The target is the tRNA (adenine(58)-N(1))-methyltransferase catalytic subunit TRM61.

Target sequence: MVVGYSPTISEGDLVILYFTPENVSYCTVKKDERVQTRKGHFSMNDMIGQPYGTKIRNTKGDGFVYLLHPTPELWTLVLKHRTQILYFPDIAFITTMLDLKNGSVVVESGTGSGSFSHSLIRTIAPQGHLYTFEYHEQRANAARQEFEEHKLTDFVTIEHRDVCTNGFDLKDKADAVFLDLPSPWEAIETSKEALRKDKLSKICCFSPCIEQVQKTVLKLNELGFKSNDETI

Starting minibinder: MSFAEEVEKKLKKLLKEFKLEFEIVKEVEEDGIIRLLIKLRLEDKKTGNIMTQEALIIKKGNKEYVLGMFAYLGENN

Folding the sequences together gives this model.
């Protein structure tokens, strides 16, 4: 039950840089470094020791940013910027690395705009199936409606669900899992449950930047995930 | 310092718990975007357990992203 933890920002912490609902970014706090934003440069030293929820000035003194905790909701806003990086060549890379084909069973979390979901469905249909999960009810409903309008409902199941808390509720079904979540390491255990164990199965965990891969790497290691060609 | 060298240096710093080997599988630049596919071999310094993972890392302008950490289950786990 009771957990004691600091509400203040330390070196190594992930911080949401909030300007407006339409202008949200993030950084991992590093001593003696700056982060460049659309509102100027901010010293990361000014973040250390501050409580989450505070604001700091840029280096010129003519702008401010709010330093927020990376809650699932705020992290979802940041993730929208990263989904713009998923162009057709990137989708092709993921599809190839996960060895997706007609007949594949795939778990995706989160659904987001549904753009990647459509690409997945068209790759695996008609013999495969996509299970996709979205934290935000309005996004889940919008995606569900779009799947219906595009006549894809035979090939996709979408659920509004907090998978980090409640899991996928899937066991030994999926050939692949794709995680695009604020804290993907929290969903790796339920991903392992969902992945089939009778054949090689695969996971892709999206990370917003190199600095944030540590928790994902550690969790994958803890749960026994390995490389495709580890036989050597 | 090349992008791949920057990535290797960052990962070695971030993953100090491991003895890390870094292999470049493919590096492609198109329209100002660099896509770097790597393999990581990670030996846990405390346990000696060895795992490998693959990562697709993308650079667009001054921003660096990890598009995916790829890992596997099943035979050979």

All structures and binding effects described here are computed predictions, not laboratory measurements.

The first mutant is I50V+L56E+L67V. Binder L56 rests on target F93, L67 sits against target L86, D90 and I94, and I50 has no lasting partner. Computed binding goes down, so the starting design remains the incumbent. E56 still reaches F93 but brings a negative charge near D90, while V67 moves over to target S207, I210 and V213. Charge repulsion and a slipped strand are both plausible causes.

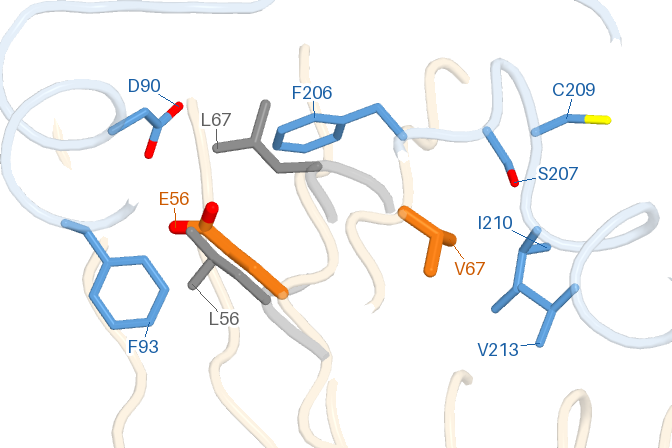
L67V and L56E near target D90, F93, S207 and I210, with old side chains gray, new ones orange and target residues blue. Throughout, dashed lines are the polar contacts of just the one model drawn; some don't hold up in repeat predictions, and the text doesn't count them.

K39R replaces a lysine on the binder's second strand that makes no consistent contact. Predicted affinity is about the same, and the lysine stays. The arginine reaches target I232, apparently to little effect.

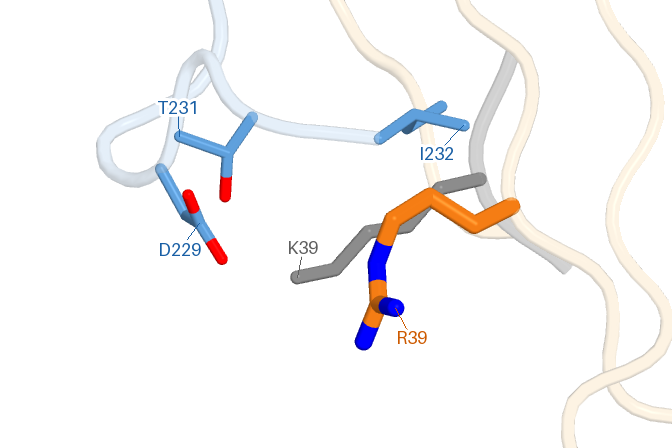
K39R beside target D229, T231 and I232.

In T52I+V66I, the third-strand threonine lies against target S227 and E230. The fourth-strand valine pairs with the backbone of target S207 and touches I210 and V213. This mutant is expected to be a stronger binder and becomes the incumbent. I52 gains a backbone hydrogen bond to S227, and I66 keeps the S207 pairing. Farther along, binder F70 now faces target I203, V217 and L220, suggesting a partial shift in strand register. Isoleucine suits strands and may help both settle, though neither replacement is tested alone.

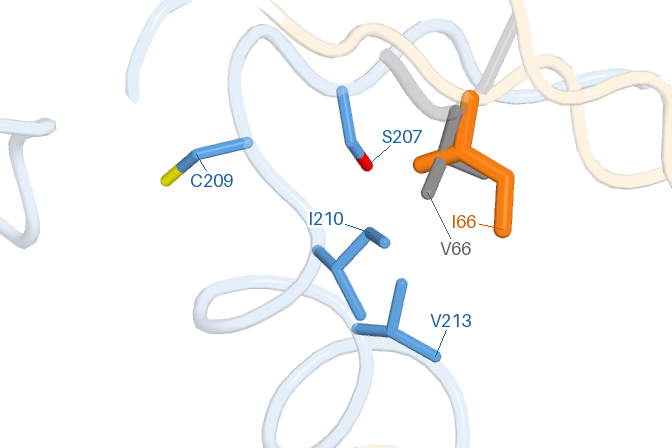
V66I with target S207, I210 and V213.

N62F+E75S changes loop residues that graze target R38 and K197, respectively. Computed binding holds level, and the pair is set aside. F62 finds no regular partner, while S75 forms a backbone hydrogen bond with target L200. Gains and losses elsewhere may cancel.

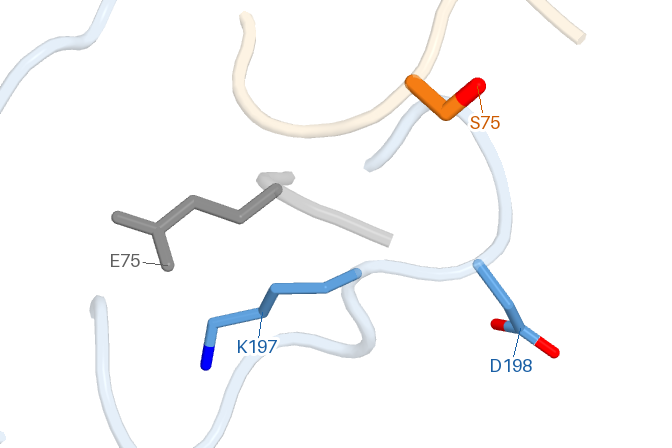
E75S near target K197 and D198, with the old binder overlaid on the new pose.

N62G removes that same asparagine side chain at the edge of target R38. Predicted affinity decreases, so N62 stays. The glycine makes no stable contact, and binder D44 and N49 lose their hold on target N221. Since phenylalanine is tolerated here without a partner, extra loop flexibility is a likelier cause than losing R38.

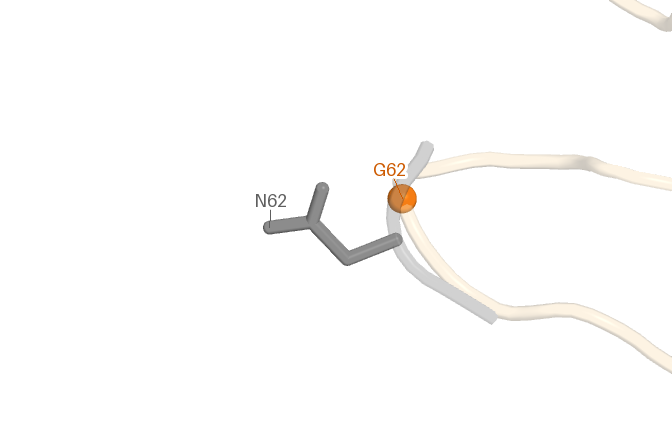
N62G, with no target residue close enough to draw.

Next comes I58L+F70Y+L73I. On the target, I58 touches I85 and D90, F70 meets I203, V217 and L220, and L73 skims L200, K226 and N228. The combination is predicted to be harmless, with no gain to carry forward. All three conservative replacements keep roughly the same partners, which probably explains it.

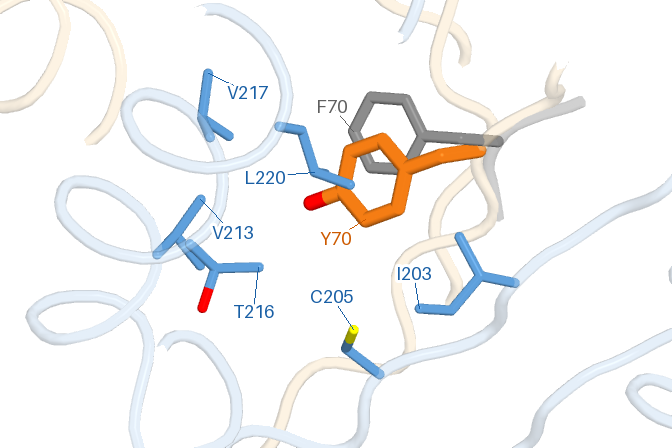
F70Y among target I203, V217 and L220.

F70V shrinks the fourth-strand residue that pairs with target I203 and leans on V217 and L220. Computed binding goes up, making this the incumbent. V70 keeps the backbone hydrogen bond and contacts target L220 and F225, while neighboring binder M69 picks up target K202. A compact, strand-favoring side chain may fit here more easily than either aromatic ring.

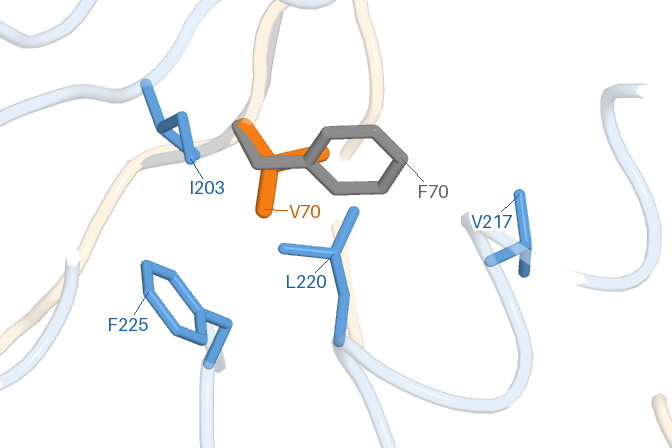
F70V with target I203, V217, L220 and F225.

R35Q+L56S replaces a second-strand arginine that touches target P89 and forms a salt bridge with D90, along with the leucine on target F93. Predicted affinity hardly moves, and the incumbent stands. Q35 gives up the bridge and only brushes P89, while S56 still meets F93. The bridge seems dispensable in this combination.

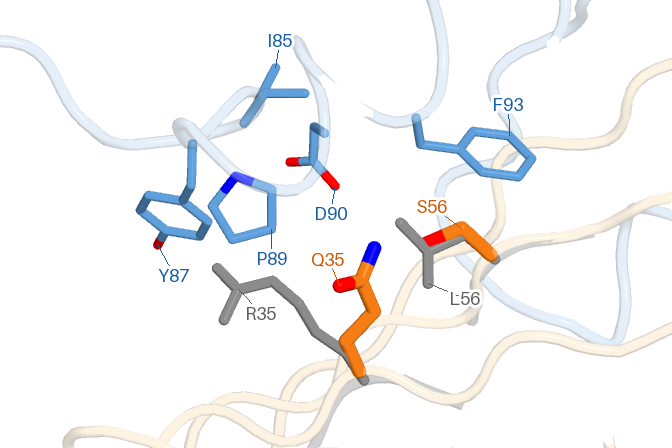
R35Q and L56S near target P89, D90 and F93.

E54S shortens a third-strand glutamate lying against target M97. By the model, the mutant is about as likely to bind, and it is not kept. Serine scarcely reaches M97, so that contact probably contributes little.

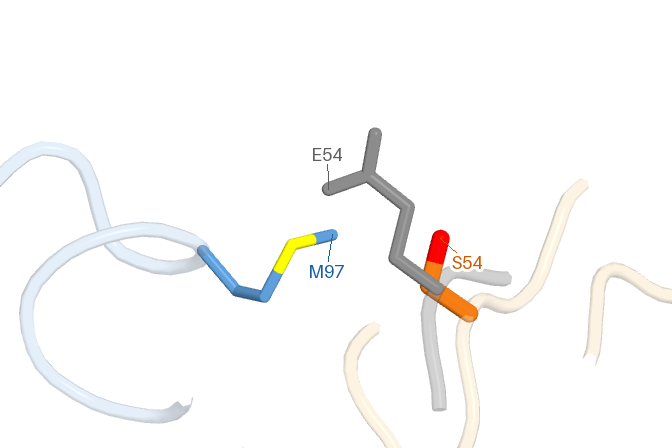
E54S beside target M97.

On the binder's helix, L14Q replaces a leucine that contacts target I210 and E211 and makes a backbone hydrogen bond to Q214. Computed binding is essentially unchanged, so L14 stays. Glutamine retains only E211, suggesting that a hydrophobic side chain is optional here.

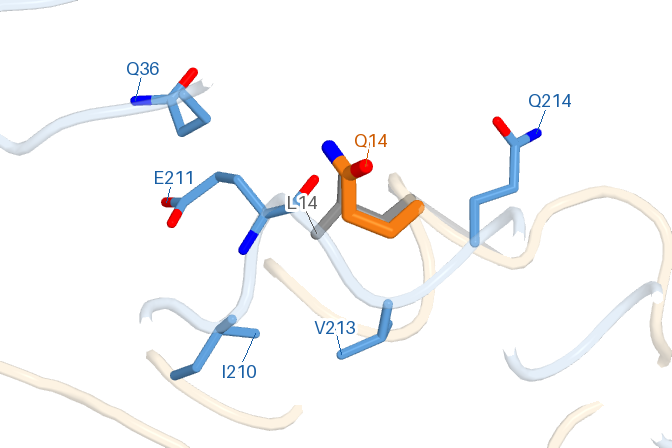
L14Q with target I210, E211 and Q214.

L37M alters a second-strand leucine that rests on target F93. The replacement is predicted to be harmless but is not adopted. Methionine touches the same ring, presumably offering an equivalent nonpolar surface.

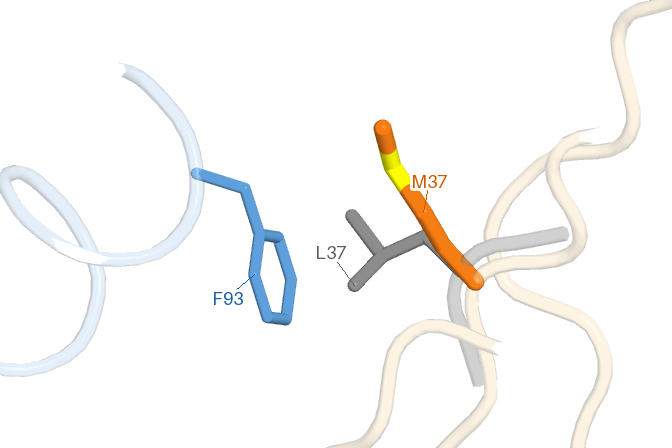
L37M next to target F93.

L37Y+E64L+A71D revisits that F93 contact and changes two fourth-strand residues. E64 touches target I210 and sits near the like charge of target E211, while A71 touches target L200. Predicted affinity increases, and all three enter the incumbent. Y37 stays on F93, L64 gains a backbone hydrogen bond with I210, and D71 adds a salt bridge to target K202. Removing a repulsion while adding an attraction is a reasonable explanation, but the individual contributions are unresolved.

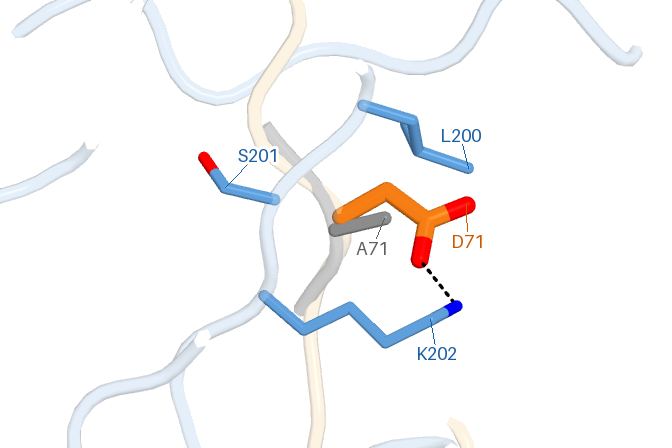
A71D with target L200, S201 and K202.

In F22L+L56S, the first-strand phenylalanine just reaches target I232, and the leucine contacts target D90 and F93. The mutant is expected to be neither stronger nor weaker and is dropped. L22 remains marginal, and S56 keeps only F93, again suggesting that position 56 needs little bulk.

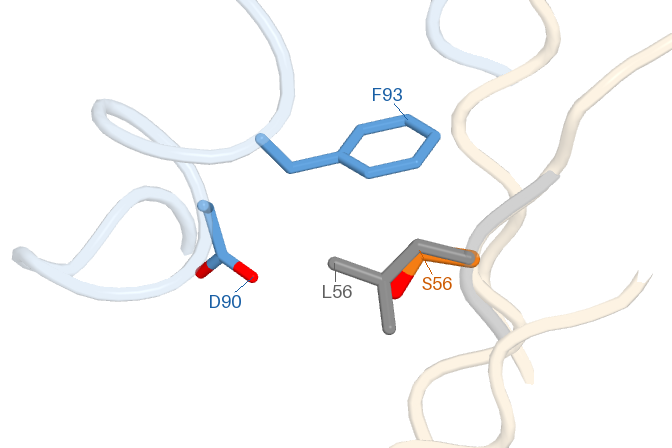
L56S beside target D90 and F93.

M69I changes the fourth-strand methionine that lies against target M97, K202 and C204. Computed binding stays level, so M69 is retained. Isoleucine trades K202 for target F93 and L98, but binder L67 loses target D90 and F178, possibly offsetting the gain.

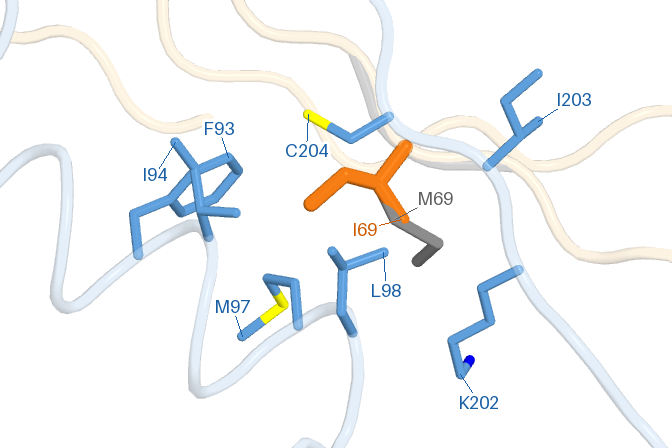
M69I among target F93, M97, L98 and C204.

I50V+G68A+M69I combines that replacement with changes to I50 and G68, which pair with the backbones of target S227 and C205, respectively. There is no clear change in predicted affinity, and the incumbent holds. I69 makes the same contacts as before, and both pairings survive, presumably because these modest side-chain changes leave the backbone in place.

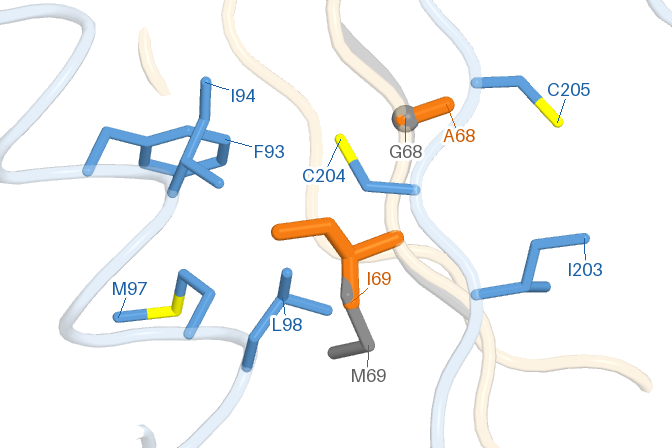
M69I and G68A near target M97, C204 and C205.

K10R+E54N+M69I again replaces the methionine, together with the glutamate on target M97 and a helix lysine that touches target I210 and bridges to E211. The set is predicted to be harmless, without earning a place. R10 preserves the salt bridge, N54 still meets M97, and I69 repeats its contacts, so the new residues seem largely equivalent.

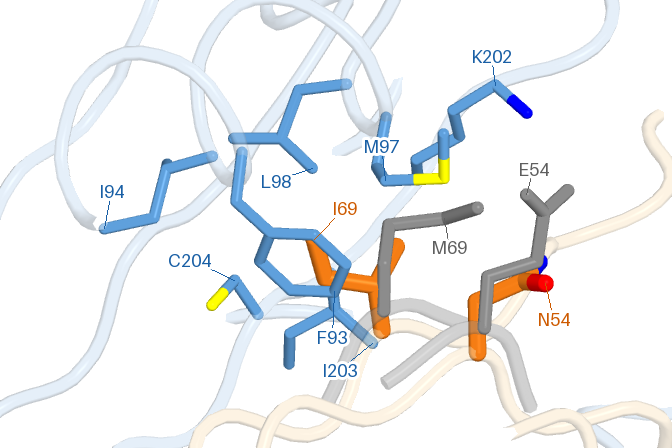
M69I and E54N with target F93, M97 and L98.

In E54D+A55Y+Y65I, E54 contacts target M97, its neighbor A55 grazes target F93, and fourth-strand Y65 lies across target I85, F206 and P208. By the model, binding is no more or less likely, and the incumbent remains. D54 keeps M97 and Y55 reaches target V213, while I65 holds only F206. Packing gained at one position may balance packing lost at another.

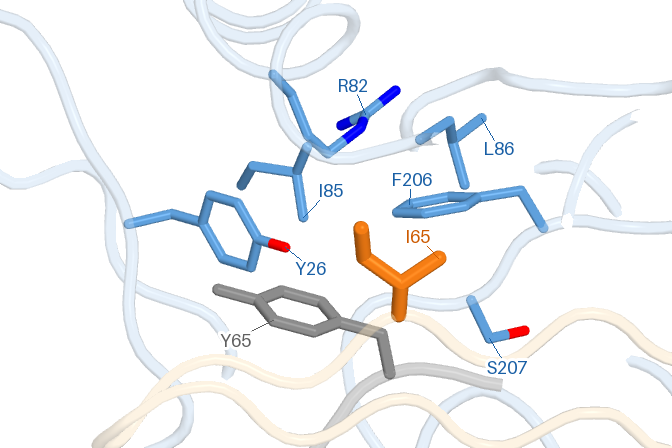
Y65I near target I85, L86 and F206, with the old binder overlaid on the new pose.

The best design overall carries L37Y+T52I+E64L+V66I+F70V+A71D. It is expected to be a far stronger binder than the starting design, and its interface is predicted with confidence.

Final sequence: MSFAEEVEKKLKKLLKEFKLEFEIVKEVEEDGIIRLYIKLRLEDKKTGNIMIQEALIIKKGNKLYILGMVDYLGENN

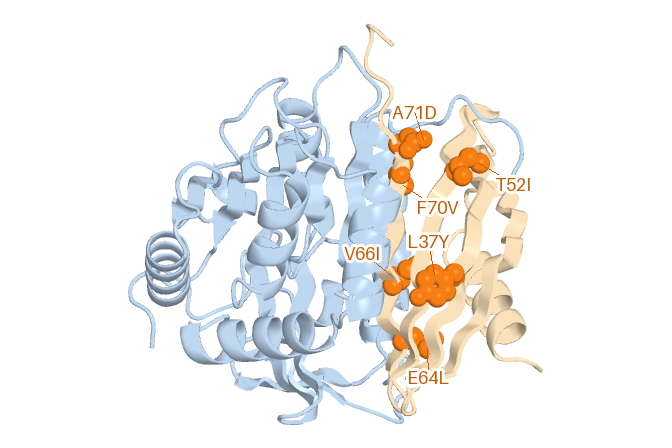
The final complex, with the target pale blue, the binder pale orange and side chains that differ from the start as orange spheres.

The predictions favor a binder that extends the target's sheet. Binder I66, G68, V70 and Y72 pair with the backbones of target S207, C205, I203 and S201, while binder I50 and I52 hold target S227. Beta-branched hydrophobic side chains suit positions 52, 66 and 70, with the cleanest evidence for valine over phenylalanine at 70. Binder L67 fills the largely nonpolar patch around target L86, I94 and F206, and binder L11, L15 and F18 cover the target helix from I210 to N221.

As a group, tyrosine at 37 against target F93, leucine at 64 near target E211 and aspartate at 71 beside target K202 are also favored. Binder positions 14, 35, 54 and 69 tolerate the replacements tried, and extra contacts alone often leave computed binding unchanged. The predictions argue against glycine at loop position 62 and, less certainly because the replacements come together, against an acid at 56 near target D90 or a shorter side chain at 67.